The target is extracellular solute-binding protein, family 3, from an unclassified Methylobacterium.

Target sequence: MPVDATRRQVIDFGPGYYDLESTYLVSAGAGITNVAQVDRPGLRVLAIDGTTTLRASARTLTHTQPVAVPSVAEAVARMRAGQADAFALSRDTLRPVVPQVPGSRIVAGGFQQTQVAVAIPKGRPAALARVTAWLDGAKRTGVVRRIFDARGFRDDAVAR

Starting minibinder sequence: ESPFGRIDEEDVRQAAEAGNSLESVIEFGRRRLKRLEKKTKGVERAQVKKALIIFEAIMDEALK

Structure prediction before any mutation:
Amino acid sequence: MPVDATRRQVIDFGPGYYDLESTYLVSAGAGITNVAQVDRPGLRVLAIDGTTTLRASARTLTHTQPVAVPSVAEAVARMRAGQADAFALSRDTLRPVVPQVPGSRIVAGGFQQTQVAVAIPKGRPAALARVTAWLDGAKRTGVVRRIFDARGFRDDAVAR
Amino acid sequence: ESPFGRIDEEDVRQAAEAGNSLESVIEFGRRRLKRLEKKTKGVERAQVKKALIIFEAIMDEALK
Repeated sequence: MPVDATRRQVIDFGPGYYDLESTYLVSAGAGITNVAQVDRPGLRVLAIDGTTTLRASARTLTHTQPVAVPSVAEAVARMRAGQADAFALSRDTLRPVVPQVPGSRIVAGGFQQTQVAVAIPKGRPAALARVTAWLDGAKRTGVVRRIFDARGFRDDAVAR
Repeated sequence: ESPFGRIDEEDVRQAAEAGNSLESVIEFGRRRLKRLEKKTKGVERAQVKKALIIFEAIMDEALK
């Protein structure tokens, strides 16, 4: 379950197990290597309509704004046509998009971090302690990394 | 703001109805991700599905 303050009011969280980072894929020739460099006048930013990523991009950009598109395919089409400079999405979802937009890159850093953690009902301190102790140990010993690799997620971030 | 949407009354009800065993707590966590998957679409649904696959594999390992 993605962690946030509103959910925490009605449920508890064990440790995180998977990190989601919202960032940008940028076109070749944009001269952009980090997330902060995207926020400049005239930079044409795409994001997918109805997504948390669109809303977070819109909140964090001050010199430009994202334009909503209906799909990854539409974003790719515009990027390939030279009609946009950047595409906001999670790093994990952008990674397979890179080869679809020749010369593109995913920038360093992100504009939103979302931790995915074990959702636990409130009032279960013994269960929370067991899950926490086990999962912290499993992260330290590489068990969680092994699970990711066995599922084909070896480039994806285990939560710290 | 809540990533992938806001909590709802079902999240509150499921938290109140969960049992006290480790297995019941794991089932609660599974149902929350399945509900979030149902409420999401496109790329966000795919991310929730991935989070659920990883959750299930981790919890199966924990129960060994």

All structures here are computed, so every effect on binding is a prediction, not a measurement.

## Round 1: E1D, F28L, A62S

Binder loop residue E1 forms a salt bridge with target R55. F28 in helix 2 covers target I11, A119, I120 and P121, and A62 in helix 3 meets target W134. With these mutations, the binder is predicted to bind less avidly, so the starting design remains the incumbent.

D1 pairs with target R55 and R59, and S62 still meets W134, but L28 reaches only P121. Losing the broad aromatic contact may outweigh the added salt bridge.

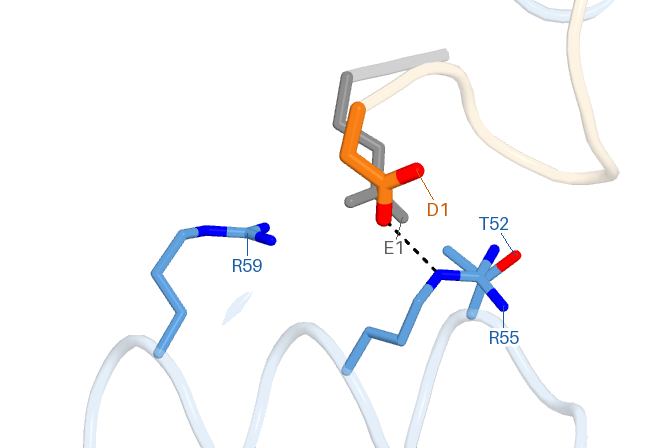
E1D beside target R55 and R59, with the old side chain gray, the new one orange and target residues blue. Here and below, any dashes link polar atoms that lie close in one sampled model; the text goes by what most predictions agree on, which may be fewer bonds.

## Round 2: P3N, F55M

Binder loop residue P3 touches target P2, D4 and T114 and makes a backbone hydrogen bond to R7. F55 in helix 3 lies against target Y17 and V118. Predicted binding under these mutations is roughly preserved, and the incumbent stays.

N3 makes backbone hydrogen bonds to target D4 and R7. M55 keeps both of phenylalanine's partners, suggesting that a flexible hydrophobic side chain can serve there.

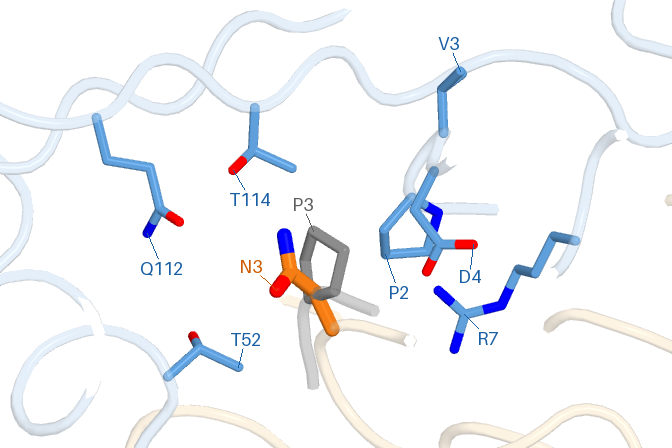
P3N with target D4, R7 and T52.

## Round 3: G19N, V25I, Q47R

The binder's G19 loop backbone hydrogen-bonds to target R124, V25 in helix 2 contacts target I120, P121 and A127, and Q47 in helix 3 hydrogen-bonds to target S90 and T93. Grafting these mutations onto the incumbent loosens its modeled grip, and they are dropped.

N19 and R47 only graze the target, while I25 trades target P121 for V131. Arginine may be too long to engage the hydroxyls that glutamine reaches.

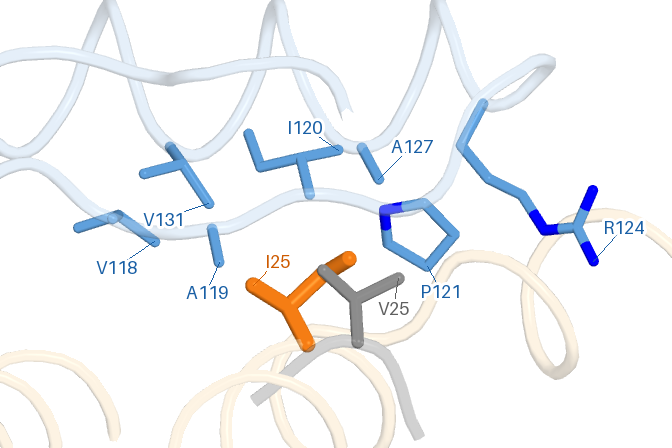
V25I among target I120, P121, A127 and V131.

## Round 4: I58L, D60K

In binder helix 3, I58 sits against target Y17, W134, V144 and I147, while D60 has no lasting target contact. With this pair, the binder is expected to bind more avidly, and it becomes the incumbent.

L58 keeps those partners and adds target L135, and K60 stays clear of the interface. Leucine's shape may suit this hydrophobic pocket better, though the charge reversal could also contribute.

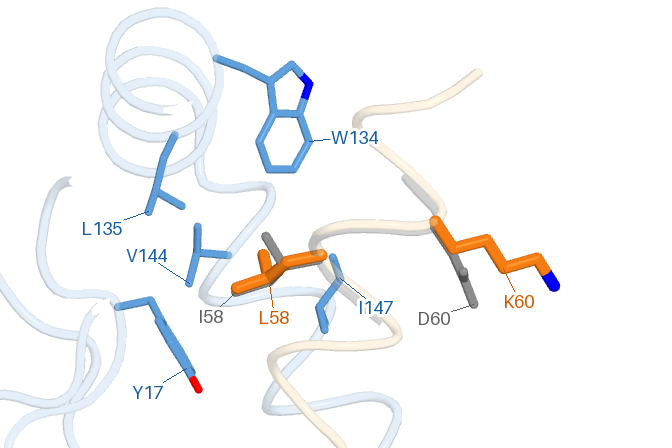
I58L and D60K, with target Y17, W134, L135, V144 and I147.

## Round 5: A18W, F28P, R32L

Binder loop residue A18 contacts target P121 and R124. In helix 2, F28 spans target I11 and A119 through P121, and R32 touches A119. Computed binding under these mutations is severely impaired, so none is kept.

W18 loses target P121, P28 retains only that residue, and L32 shifts to target M1 and I11. Proline is a likely culprit, since it removes the aromatic surface and tends to disrupt helices.

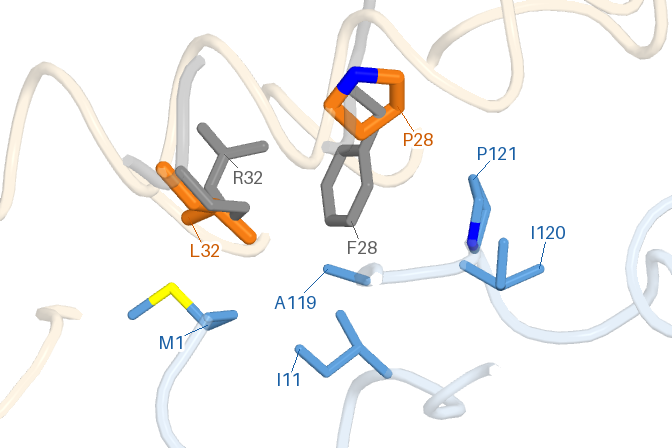
F28P and R32L with target M1, I11 and A119 through P121.

## Round 6: A15G, V43L, I54L

A15 in binder helix 1 makes a backbone hydrogen bond to target R124. In helix 3, V43 contacts target I48 and L89, and I54 contacts target Y17, F148 and F153. Adding these mutations to the incumbent weakens its predicted hold, and they are set aside.

G15 keeps its bond and L54 adds target Y18, but L43 merely brushes its neighbors. Poorer packing there, or glycine destabilizing helix 1, could explain the loss.

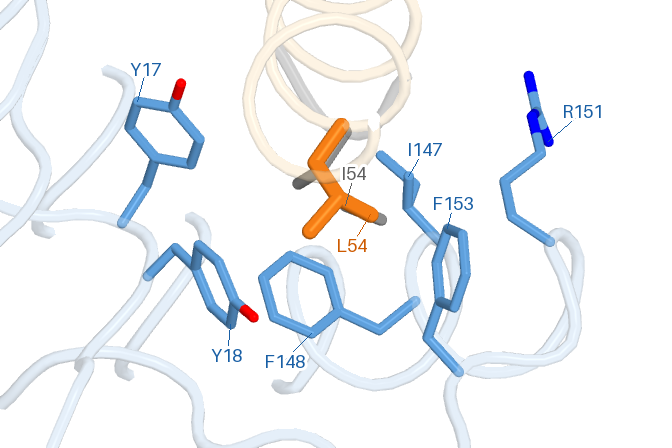
I54L among target Y17, Y18, F148 and F153.

## Round 7: P3Y, V25L

Binder P3 rests on target P2, D4 and T114, and binder V25 on target I120, P121, R124 and A127. With these mutations, the modeled binder holds the target less avidly, so the incumbent stands.

Y3 leaves target D4 but adds L20, T52 and Q112, whereas L25 keeps only target P121. Compact valine may fit this part of the helix 2 interface better.

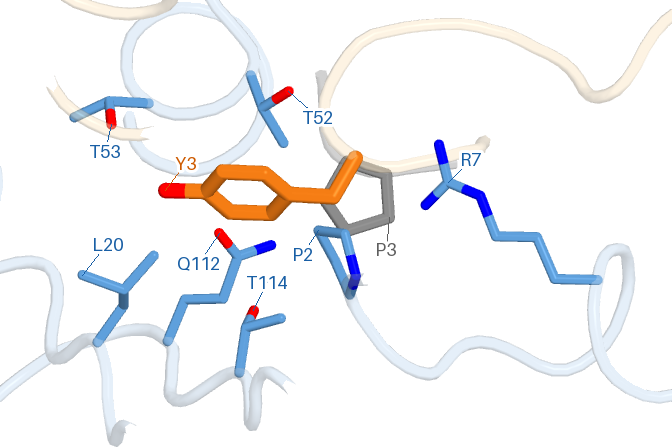
P3Y with target P2, L20, T52, Q112 and T114.

## Round 8: A16V, R32K

A16 in binder helix 1 grazes target R124, and binder R32 leans on target A119. Predicted binding under this pair is impaired, and it is dropped.

V16 has no steady partner, K32 moves to target M1, and binder P3 loses contacts. Lysine preserves the charge, so arginine's reach or shape may matter, although valine's weak helix preference could also be responsible.

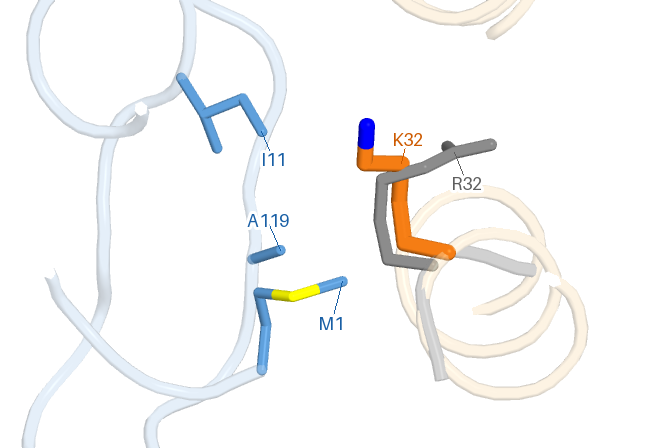
R32K near target M1, I11 and A119.

## Round 9: N20E, E44L

Binder loop residue N20 hydrogen-bonds to target R124, while E44 in helix 3 touches target T51 and hydrogen-bonds to T52. Grafting both mutations onto the incumbent leaves its computed grip about the same, and neither is carried forward.

E20 lies against target R124 without a salt bridge, and L44 loses steady contact. The original hydrogen bonds may be worth little, or new ones from binder S2 and F4 to target R7 may compensate.

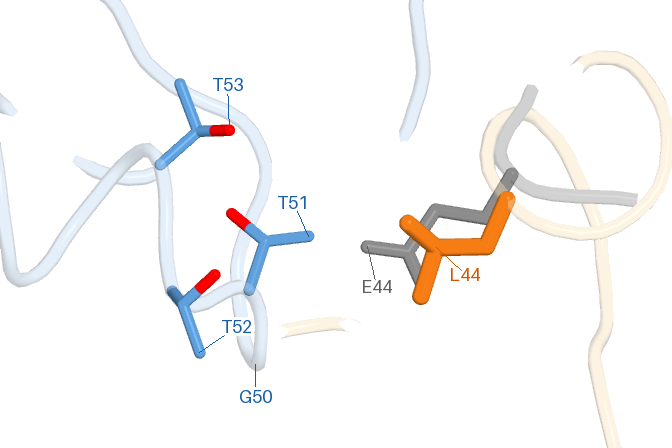
E44L beside target T51 and T52.

## Round 10: A51S, L58F

In binder helix 3, A51 makes a backbone hydrogen bond to target Y17, and L58 occupies the target pocket around W134. With these mutations, the binder is predicted to bind less avidly, and the incumbent stays.

S51 keeps its bond and adds target Y18, while F58 adds target F148. These gains do not explain the decline, though the ring may crowd the pocket, and binder S2 and P3 lose contacts.

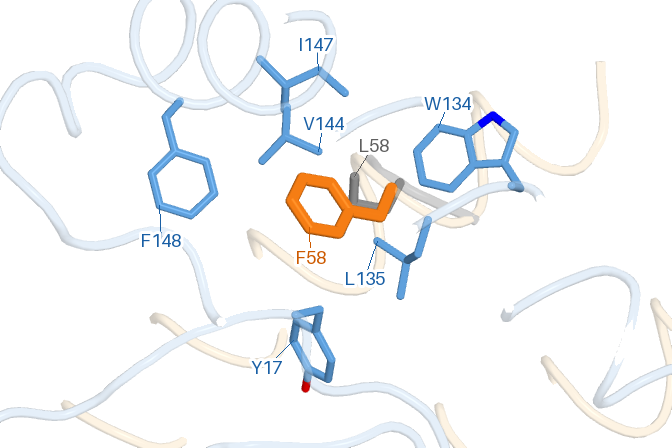
L58F with target Y17, W134, I147 and F148.

## Round 11: F4Y, V12I

Binder loop residue F4 touches target P2 and L20 and makes a backbone hydrogen bond to T52. V12 in helix 1 meets target V10. Modeled binding under these mutations is impaired, so both are discarded.

Y4 and I12 keep the same packing partners, but the bond to target T52 disappears. Tyrosine's hydroxyl may sit poorly in these nonpolar surroundings.

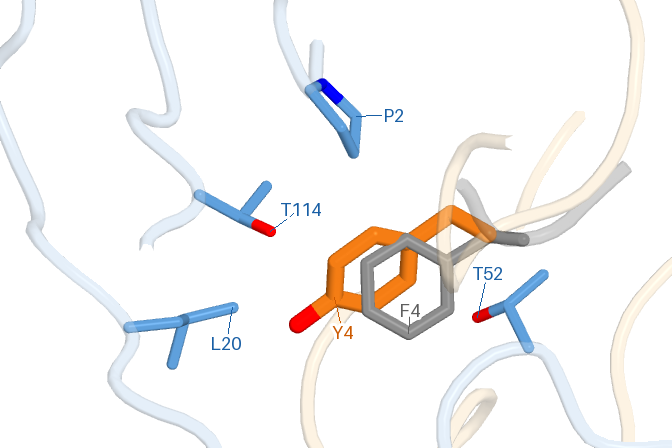
F4Y with target P2, L20 and T52.

## Round 12: I54L, A62L

In binder helix 3, I54 contacts target Y17, F148 and F153, and A62 touches only target W134. Grafting this pair onto the incumbent improves its predicted grip, and both are carried forward.

L54 adds target Y18 and L62 adds target V131, although binder L58 loses target L135. Broader hydrophobic burial is the likely benefit. I54L also appears in round 6, which suggests that its companions cause the loss there.

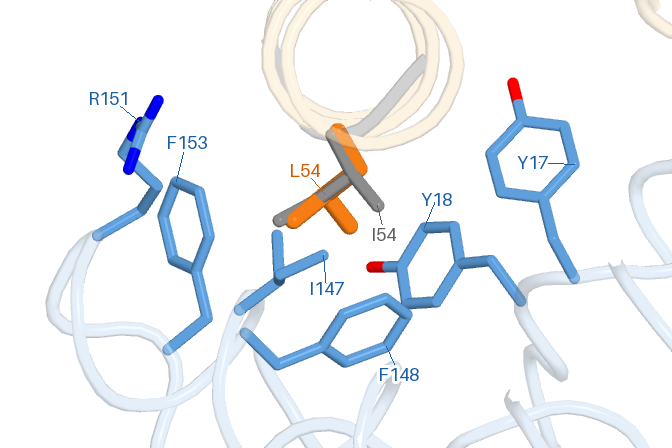
I54L beside target Y17, Y18, F148 and F153.

## Round 13: N20W, A57W

Binder N20 rests against and hydrogen-bonds to target R124, while A57 in helix 3 skims target I147 and R151. With two tryptophans added, the binder is expected to bind less avidly, and neither is kept.

W20 touches target R124 without the hydrogen bond, and W57 lies on target R151. Binder F55 loses target Y17 and binder L62 loses target V131, so the bulk may unseat helix 3.

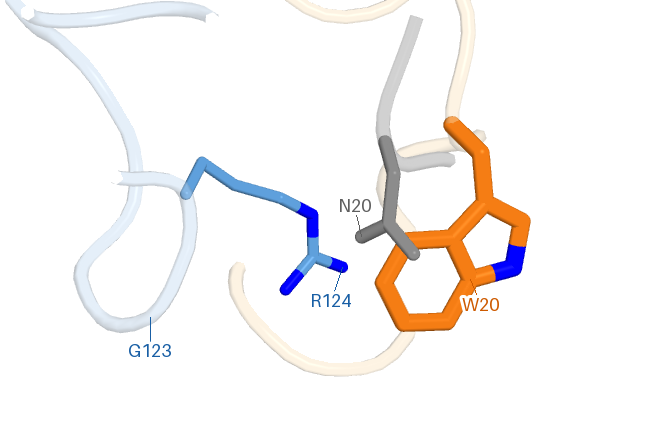
N20W beside target G123 and R124.

## Round 14: L22V, L58A, L62I

L22 in binder helix 2 contacts target A127 and R130. Binder L58 meets target Y17, W134, V144 and I147, and binder L62 meets V131 and W134. Computed binding under these mutations is impaired, so the incumbent stands.

V22 and I62 keep their partners, but A58 scarcely reaches target W134 and I147. An underfilled pocket is the simplest explanation.

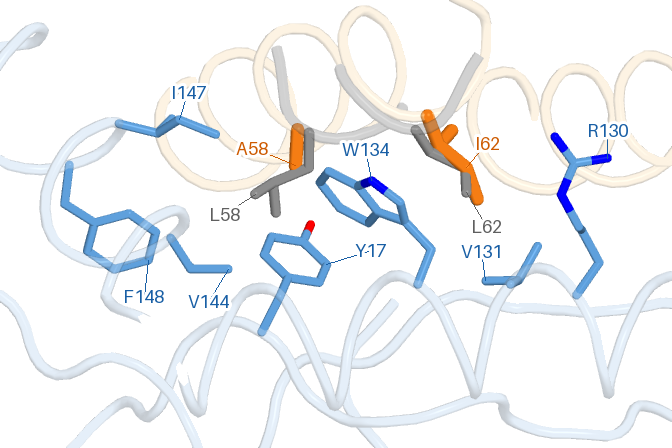
L58A and L62I with target V131, W134 and I147.

## Round 15: E1D, P3I, G5R

In the incumbent's N-terminal loop, E1 now pairs with target R59, P3 only brushes target T52, and G5 grazes target F13. Adding these mutations tightens the modeled grip, making this design the incumbent.

D1 forms a salt bridge with target R55, I3 remains peripheral, and R5 settles against target F13. Arginine's long side chain may usefully cover that ring, though no mutation is tested alone.

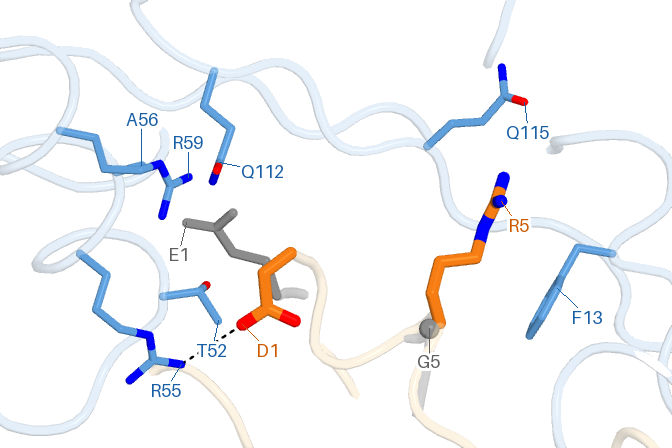
E1D and G5R with target F13, R55 and R59.

## Round 16: F4L, R5Y

Binder F4 sits against target L20 and V116, and binder R5 against target F13. With these loop mutations, the binder is predicted to bind far less avidly, and they are dropped.

L4 keeps only target V116, while Y5 retains F13 and hydrogen-bonds to the target backbone at Q115 and A117. Binder V43 and E44 also lose contacts. The new bonds apparently cannot offset the lost packing.

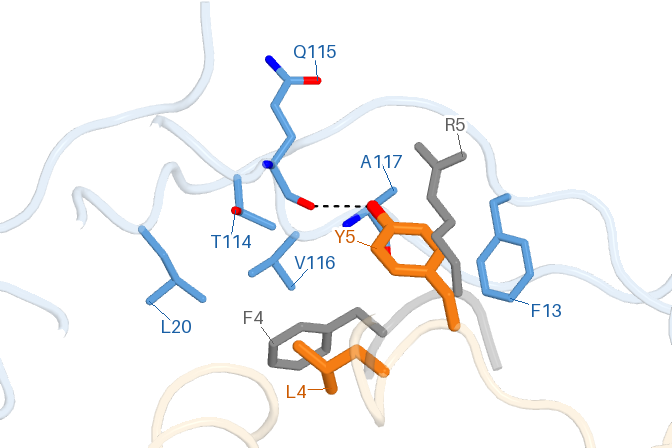
R5Y and F4L with target F13, L20 and Q115 through A117.

## What the predictions favor

The best design comes from round 15 and carries E1D, P3I, G5R, I54L, I58L, D60K and A62L. Its predicted binding is far better than the starting design's, and its interface is modeled with confidence.

Final sequence: DSIFRRIDEEDVRQAAEAGNSLESVIEFGRRRLKRLEKKTKGVERAQVKKALILFEALMKELLK

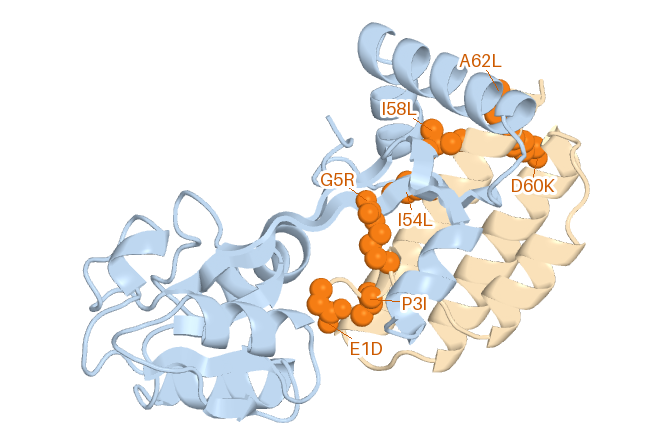
The final complex, with the target pale blue, the binder pale orange and side chains that differ from the start as orange spheres.

Because mutations are tested in groups, single-position preferences are inferences. The predictions favor leucines at binder positions 54, 58 and 62, along the target's hydrophobic surface of Y17, Y18, V131, W134, V144, I147, F148 and F153. They favor phenylalanine at binder position 4, against target L20 and V116, and at 28, over target I11 and A119 through P121, with compact valine at 25.

Around this core, the favored design pairs binder D1 with target R55, binder Q47 with target S90, and binder K50 with target D92 and D156, while binder R5 and R32 cover target F13. Binder positions 3, 44 and 55 appear more tolerant.

The predictions argue against shrinking binder F4, F28 or L58, enlarging V25 or L58, placing proline or glycine within helices, and adding tryptophans at the interface edge. Extra contacts alone do not ensure better predicted binding, especially when existing packing is lost.